Researcher: The target is a plasmid stabilization protein from Coriobacteriales, or possibly one domain of it: MAYAVELTEYAESFLLDNVTSERVLERIERSVEMLAEYPEAGPSYNPDYAAARPPFPCRYLPLSDTPFTLYYLTDDEAQLVTVFDIEWTAGDPRARFTFV

The starting nanobody is: QVQLVESGGGLVQAGDSLRLSCAASGRTLHIRRTAWFRQAPGKEREFVAAIKLSDGSTYYADSVRGRFTISKDNAKNTVNLRMNSLKSEDTAIYYCAANLLFVPLGLGDEGIYSYWGQGTQVTVSS

Predicted complex (target, then binder):
Amino acid sequence: MAYAVELTEYAESFLLDNVTSERVLERIERSVEMLAEYPEAGPSYNPDYAAARPPFPCRYLPLSDTPFTLYYLTDDEAQLVTVFDIEWTAGDPRARFTFV
Amino acid sequence: QVQLVESGGGLVQAGDSLRLSCAASGRTLHIRRTAWFRQAPGKEREFVAAIKLSDGSTYYADSVRGRFTISKDNAKNTVNLRMNSLKSEDTAIYYCAANLLFVPLGLGDEGIYSYWGQGTQVTVSS
Repeated sequence: MAYAVELTEYAESFLLDNVTSERVLERIERSVEMLAEYPEAGPSYNPDYAAARPPFPCRYLPLSDTPFTLYYLTDDEAQLVTVFDIEWTAGDPRARFTFV
Repeated sequence: QVQLVESGGGLVQAGDSLRLSCAASGRTLHIRRTAWFRQAPGKEREFVAAIKLSDGSTYYADSVRGRFTISKDNAKNTVNLRMNSLKSEDTAIYYCAANLLFVPLGLGDEGIYSYWGQGTQVTVSS
């Protein structure tokens, strides 16, 4: 059974501000659709020190044919994937996890 | 950011056809789905049809399947709903809606659509 997928306001704003190519938007779209079917497709991130960013476990999915990485959480009880951040894959690591 | 304007509503007789259009402006590149919802007096808003703009895939509520056709016109940046064989139960305000959510689940859930038009009235008389 496929999961529902939603984007946080922060992730939505990133798309509007930074993604200007139809090809890249379509690639992101297909990846989000894939996460609905396979919510555990992205590797796990587990912080191993107190100052880690993000300070919580999550999953990420680098989109190798684009400059972007999706960051998301899964909730198996709600059957929900929440994409909470989208960032430049090669960008400053500190910028990748700045939340508003 | 994104503005949607519906047009094409009106008064028609049962059995007639009508074509609604949804014109999008603003950051239209980022719109990945456009849908039509409708709301009859005294009823909750219900899903009618949706189109995935990247590949043209279409989805319909059972009540309109085979009678209504959703399509896109990239040159005019519009999404159209052609409504054939109209019935009195099709009388409603029709709303165009759009979002950045990319999966088929939730297509009928109005809560996932971030952008809405003002609505256009369709009245089908007997």

Modeller: Every structure and binding outcome here is a prediction, with no measurement behind it.

Researcher: Numbering each chain sequentially, is F to L at binder position 102 something I'd regret ordering?

Modeller: Not really; predicted binding is unchanged. In CDR3, F102 rests against target L15, E29 and V32. Leucine keeps E29 and V32 and trades L15 for I28, so the ring seems dispensable. The starting design remains the template, the best so far, on which each candidate is built.

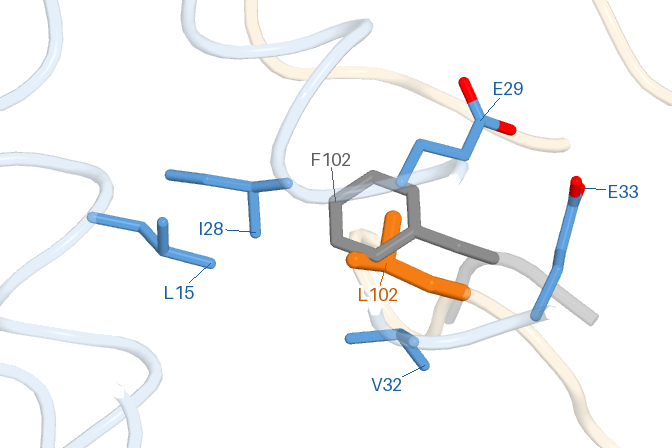
F to L at 102 near target L15, I28, E29 and V32, with the old side chain gray, the new one orange and target residues blue. In every panel, a dashed line is a polar contact in that particular model; the text follows the consensus of the predictions, so the two can differ.

Researcher: After K to R at position 52, how well does this binder bind?

Modeller: Probably about as well as before. K52, in CDR2, forms a salt bridge with target E33 and lies against E29. Arginine gives up E29 but keeps the bridge, suggesting that either positive side chain serves. The template keeps lysine.

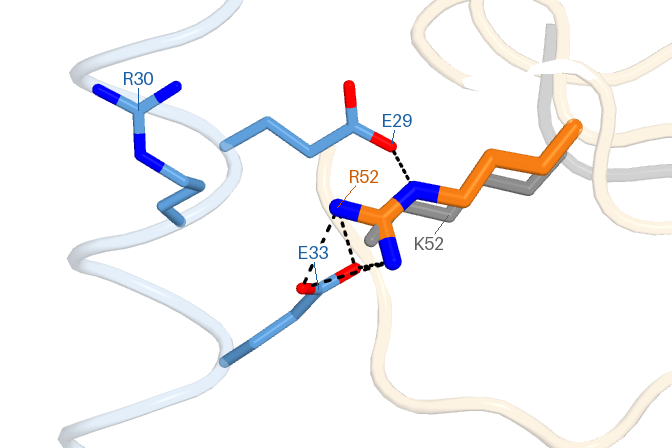
K to R at 52 beside target E29, R30 and E33.

Researcher: V to Y at position 103 would impair recognition of the target. True?

Modeller: Not true; modelled recognition stays steady. This CDR3 valine touches V5 on a target strand, and tyrosine also reaches E6. Binder L101 picks up target L7, while binder F102 shifts from L15 and V32 to E33. These exchanges may cancel out, and the template stays.

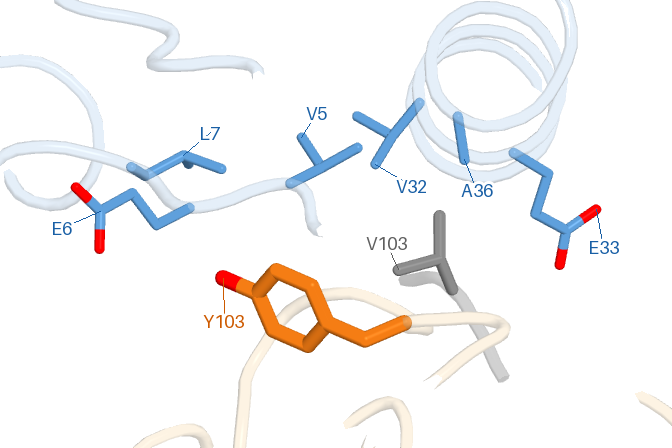
V to Y at 103 beside target V5, E6 and L7.

Researcher: Summarise the binding consequence of combining R to K at position 32, K to Y at 52 and S to R at 114.

Modeller: Reduced predicted binding, with no reliable placement on the target, so the candidate is dropped. In the template, CDR1's R32 pairs with target E22 and E29 and leans on L25, K52 pairs with E33, and CDR3's S114 has no stable contact. Disturbing the charge pairing with this acidic helix is a plausible cause, but no single replacement can be blamed.

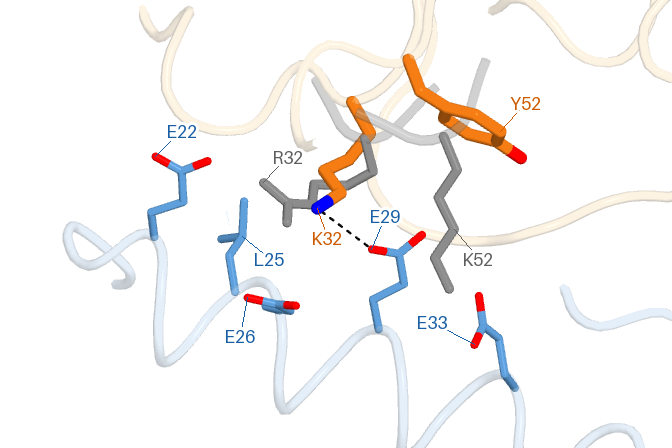
R to K at 32 and K to Y at 52, with target E22, L25, E29 and E33.

Researcher: Can you tell me whether K to R at position 52 with V to S at 103 damages the interface?

Modeller: No, binding is expected to hold. Arginine again bridges to target E33. Serine only grazes target Y3, A4 and V5, so valine's hydrophobic contact with V5 looks nonessential. The template is unchanged.

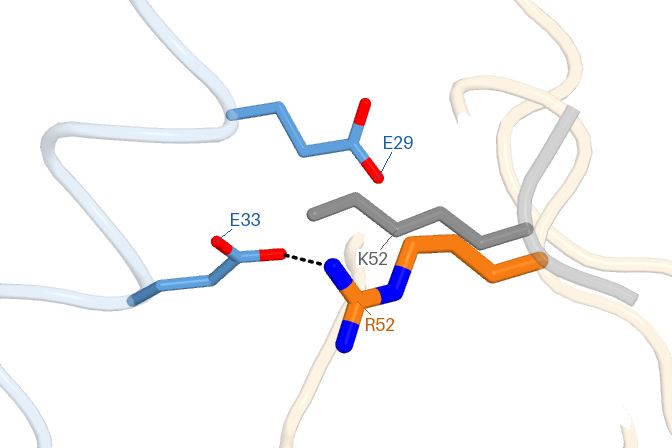
K to R at 52 beside target E29 and E33.

Researcher: Could S to I at position 54 boost affinity?

Modeller: No, predicted binding stays level. S54, in CDR2, touches target E26 and hydrogen-bonds to E29. Isoleucine cannot make that bond but lies against E26, E29 and R30, while binder R32 loses its bridge to E22. Added packing may offset the lost polar contacts. Serine stays.

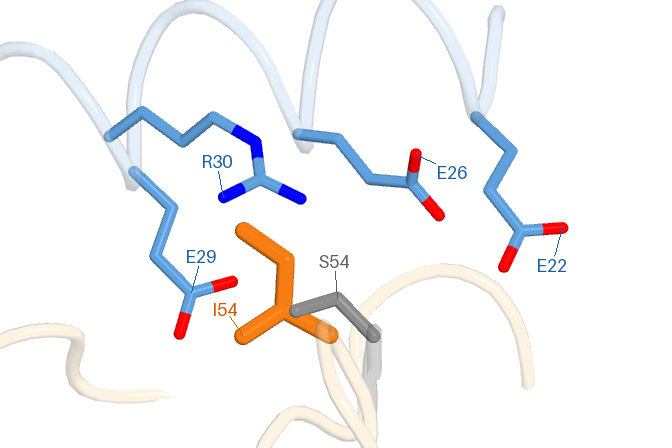
S to I at 54 beside target E26, E29 and R30.

Researcher: Would I regret ordering F to Y at position 102 with L to M at 105?

Modeller: Not really; computed binding is unchanged. Tyrosine leaves target L15 and V32, keeps E29 and adds E33, and binder L101 moves onto L7, L15 and E29. Methionine, also in CDR3, exchanges target A2 for Y3 and A4. The loop appears to resettle without net benefit, so neither replacement is kept.

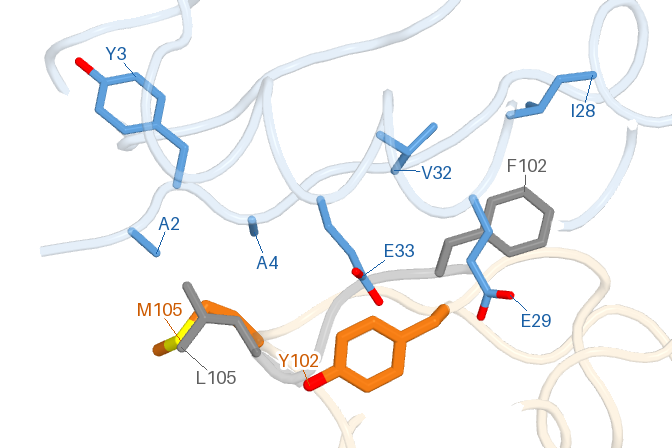
F to Y at 102 and L to M at 105, with target A2, Y3, A4, E29 and E33.

Researcher: How well does it bind after R to L at position 27 and R to K at 32?

Modeller: Probably less well, and no trustworthy binding arrangement emerges, so the template stands. R27, in CDR1, contacts target L16, hydrogen-bonds to its backbone and pairs with D17. A leucine side chain can form neither polar link. Lysine at 32 has less reach than arginine and also features in the earlier unplaced candidate, making it suspect, though it is not isolated.

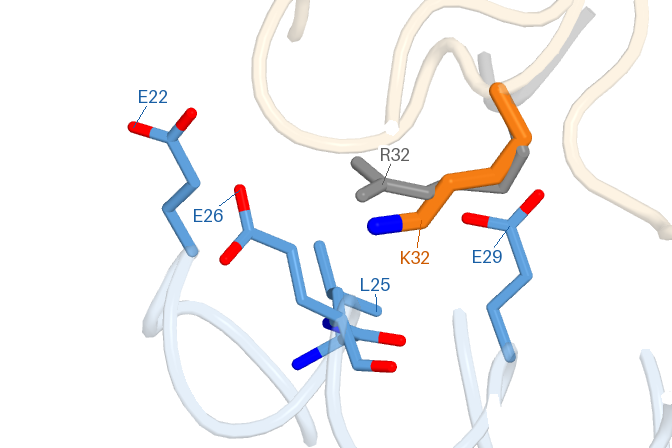
R to K at 32 beside target E22, L25, E26 and E29.

Researcher: G to D at position 111 with I to H at 112 would impair recognition. True?

Modeller: Not true; recognition is predicted to improve, and this becomes the template. Neither CDR3 position had a lasting contact, and now H112 merely brushes target A4. Binder L101 gains target L7 and V32, F102 loses L15 and V32, and S54 loses its bond to E29. The benefit may come from loop shape, since direct contacts hardly explain it.

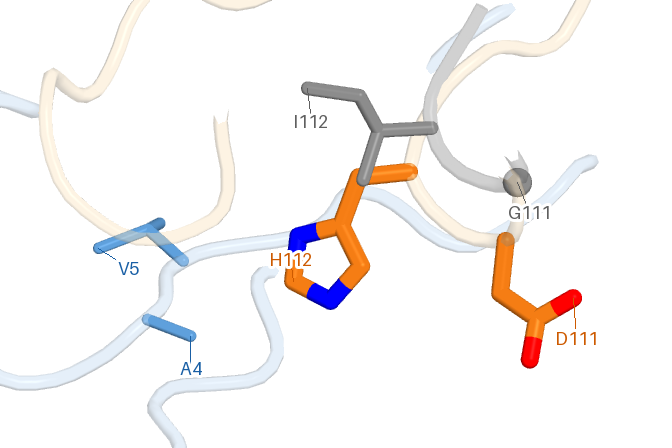
G to D at 111 and I to H at 112, near target A4 and V5.

Researcher: Summarise the effect on binding of R to L at position 33, V to T at 103 and L to A at 105.

Modeller: Enhanced predicted binding, and all three enter the template. Position 33, in CDR1, has no stable contact either way. T103 lightly touches target A4 and V5, and A105 sits on A4 where leucine met A2 and Y3. Binder S54 regains its bond to E29, though L29 loses target T20, R32 loses E22 and F102 loses E29. Less hydrophobic bulk may seat CDR3 better against the strand, but the credit cannot be divided.

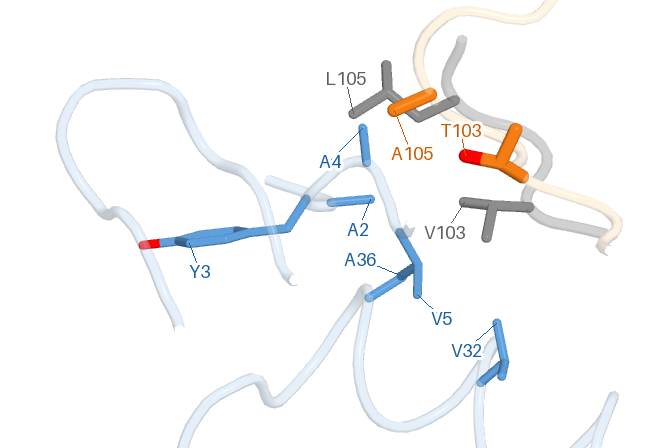
V to T at 103 and L to A at 105, with target A2, Y3, A4 and V5.

Researcher: Does N to R at position 99 damage the interface?

Modeller: Yes, binding likely suffers, so asparagine stays. In CDR3, N99 skims target E12, whereas arginine skims V5 and forms no salt bridge. Binder R32 and F102 gain contacts with target E29, but L101 loses V5 and E6. The long side chain may disturb the loop's fit along the strand.

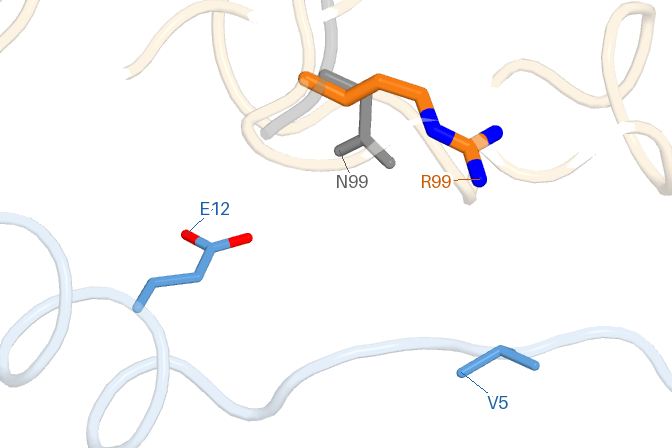
N to R at 99 near target V5 and E12.

Researcher: Could T to V at position 103 with A to L at 105 boost affinity?

Modeller: No, it likely reduces binding, and the template stands. V103 rests on target V5 and L105 returns to A2 and Y3. Binder R32 and F102 gain contacts on the acidic helix, but R27 loses target D17, L100 loses L15 and L101 loses E6. Since L33 is retained, this reversal supports the threonine and alanine as a pair.

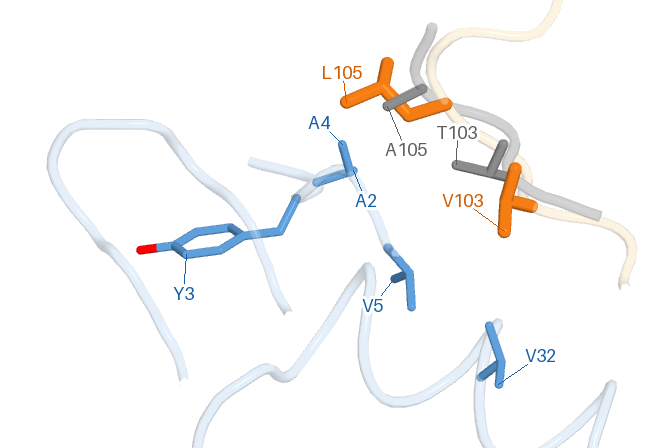
T to V at 103 and A to L at 105, with target A2, Y3, A4 and V5.

Researcher: Are L to D at position 29 and Y to F at 115 replacements I'd regret ordering?

Modeller: Probably; predicted binding gets worse, so neither is kept. CDR1's L29 lies against target E22 and L25, which aspartate scarcely reaches. In CDR3, phenylalanine loses tyrosine's faint contact with target E12 and L16. Binder R32 switches its bridge from E29 to E22. A negative charge beside a glutamate and a leucine looks unfavorable, though either replacement could contribute.

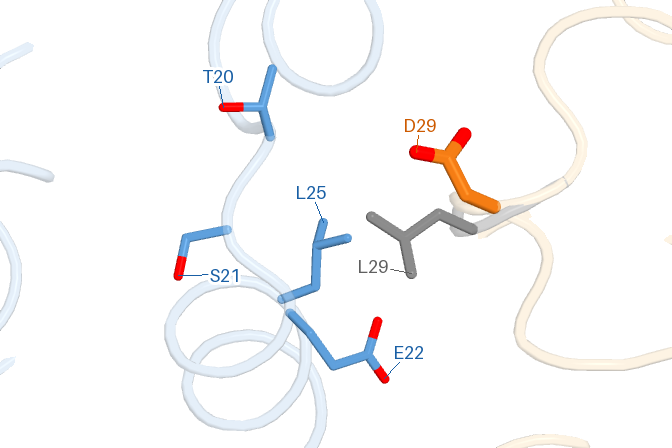
L to D at 29 beside target T20, E22 and L25.

Researcher: After S to F at position 54 and H to K at 112, how well does it bind?

Modeller: Probably less well, and the template stays. Phenylalanine trades the hydrogen bond to target E29 for contact with E26 and R30, while lysine grazes V5 instead of A4. Despite gains elsewhere, binder H30 and L100 lose target L15, and R27 loses D17. Isoleucine at 54 was tolerated earlier, so the ring's bulk or the lysine may matter more than the missing bond.

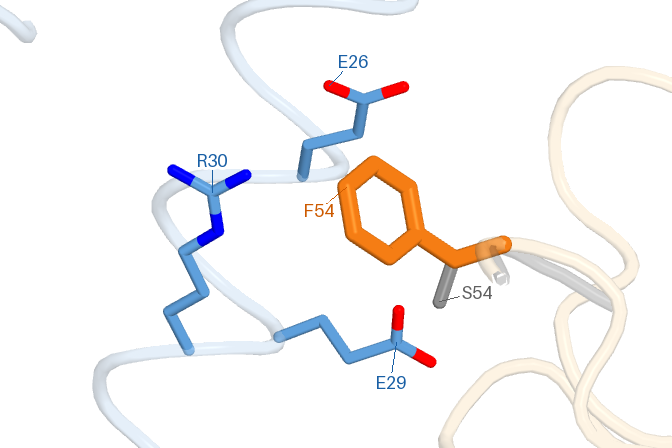
S to F at 54 beside target E26, E29 and R30.

Researcher: L to F at position 29 with K to R at 52 would impair recognition. True?

Modeller: True, modelled recognition is impaired, so the template holds. The ring keeps target L25 but moves from E22 to T20 and S21. R52 bridges to E29 as well as E33, yet binder L100 loses target L15, L101 loses E6 and F102 loses E33. Arginine alone was neutral in the starting design, which points tentatively to the ring.

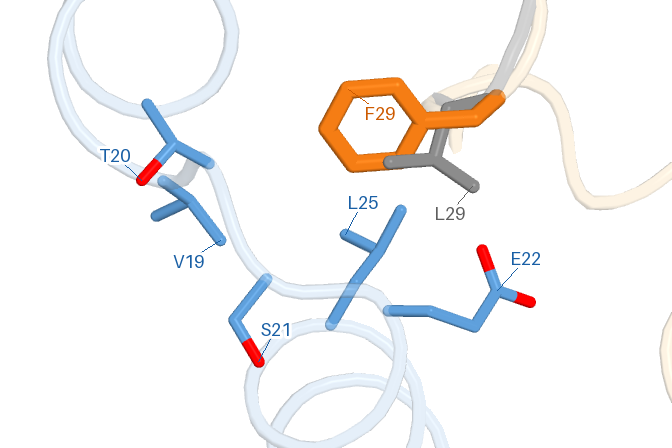
L to F at 29 beside target T20, S21, E22 and L25.

Researcher: Summarise the binding consequence of P to R at position 104.

Modeller: Enhanced predicted binding, giving a new template. Neither residue at this CDR3 position holds a contact with the target. Binder T103 settles onto target V5, while R27 loses D17 and F102 loses E33. Removing proline may free the backbone, or positive charge may suit this acidic target, but the contacts leave the cause open.

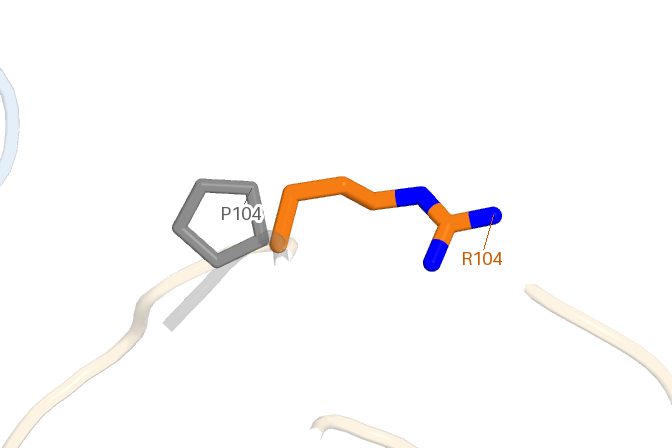
P to R at 104, with no target residue close enough to be drawn.

Researcher: Can you tell me whether L to F at position 101 damages the interface?

Modeller: Yes, binding likely suffers, so it is not adopted. Both CDR3 side chains contact target V5, E6, L7 and V32, and binder F102 even gains E29 and E33. Those contacts don't explain the loss; perhaps the rigid ring fits poorly between strand and helix.

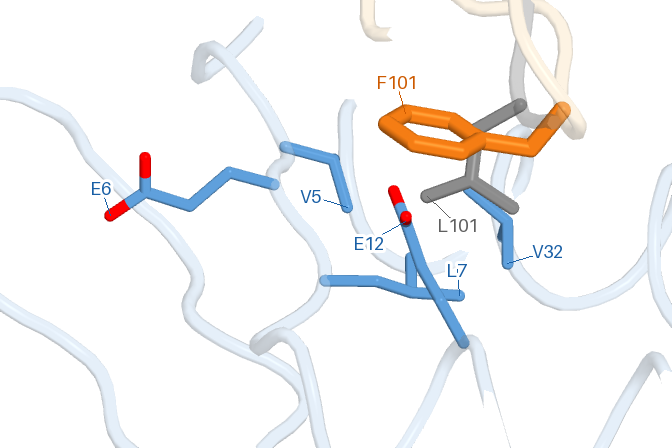
L to F at 101 among target V5, E6, L7 and V32.

Researcher: Could L to I at position 29 with L to V at 101 boost affinity?

Modeller: Yes, it likely boosts binding, and both join the template. L29 was by now only brushing target E22 and L25, whereas isoleucine nestles against T20 and L25. Valine releases target V5 and E6 but keeps hydrophobic L7 and V32, and binder R32 regains its bridge to E22. Compact, branched side chains may fit these spots better, though their effects aren't separated.

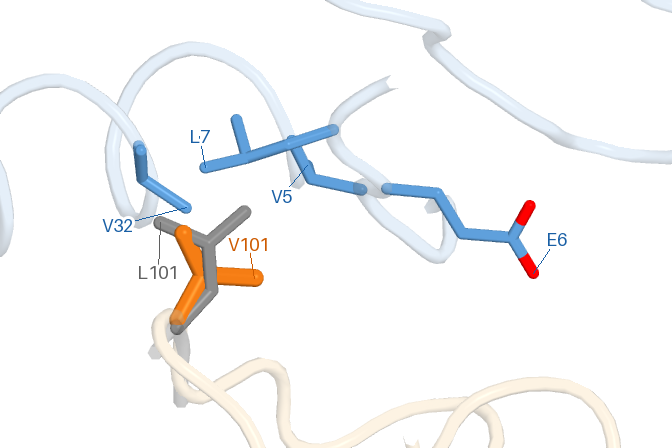
L to V at 101 among target V5, E6, L7 and V32.

Researcher: Would I regret ordering T to S at position 103 with D to H at 111?

Modeller: Not really; predicted binding is unchanged, so the template stays. Serine gives up target A4, keeps V5 and hydrogen-bonds to its backbone. Histidine loses aspartate's slight touch on target E6. These small exchanges appear to balance.

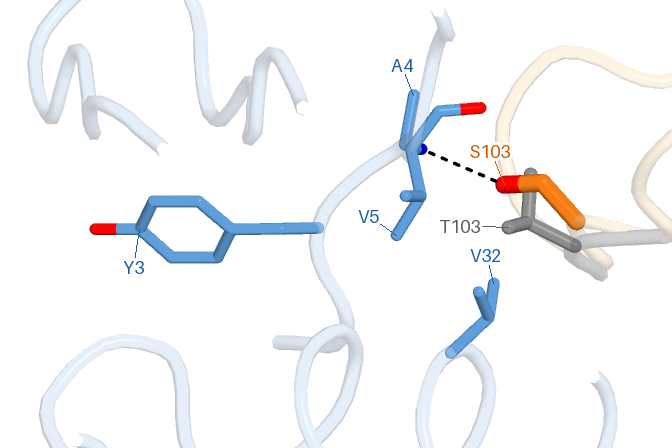
T to S at 103 beside target Y3, A4 and V5.

Researcher: Which design comes out best?

Modeller: The current template, predicted to bind far better than the start, with a confidently modelled interface. It carries I29, L33, V101, T103, R104, A105, D111 and H112: QVQLVESGGGLVQAGDSLRLSCAASGRTIHIRLTAWFRQAPGKEREFVAAIKLSDGSTYYADSVRGRFTISKDNAKNTVNLRMNSLKSEDTAIYYCAANLVFTRAGLGDEDHYSYWGQGTQVTVSS

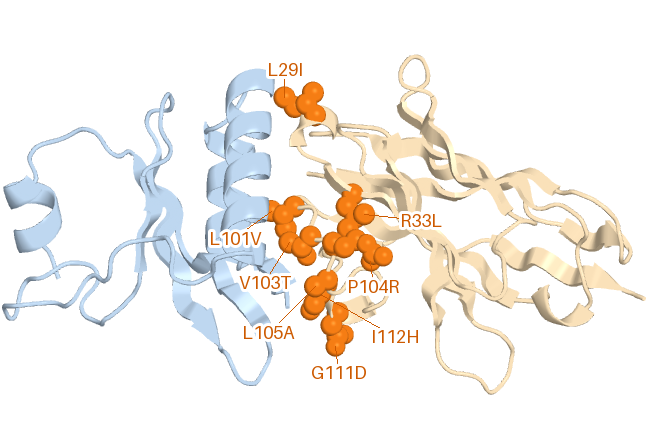
The final complex, with the target pale blue, the binder pale orange and side chains that differ from the start as orange spheres.

Researcher: What does this target want from a binder?

Modeller: The predictions favor hydrophobic contact bordered by charge pairing. Binder R27 and H30 hydrogen-bond to the backbone at target L16 and at L15 and V19, respectively, while H30 and L100 cover L15 and L16. Along the acidic helix, they favor arginine at 32 for target E22, lysine or arginine at 52 for E33, and serine at 54 for E29, although isoleucine is tolerated. Binder S114 adds a hydrogen bond to target E12.

Compact aliphatic residues suit position 29, against target T20 and L25, and position 101, against L7 and V32. Small residues at 103 and 105 suit the strand at target A4 and V5, with arginine preferred to proline between them.

The predictions argue against phenylalanine at 101, arginine at 99 and restoring valine and leucine together at 103 and 105. Less certainly, because they come only in combinations, they disfavor aspartate or phenylalanine at 29, phenylalanine at 54, and replacing the arginines at 27 and 32.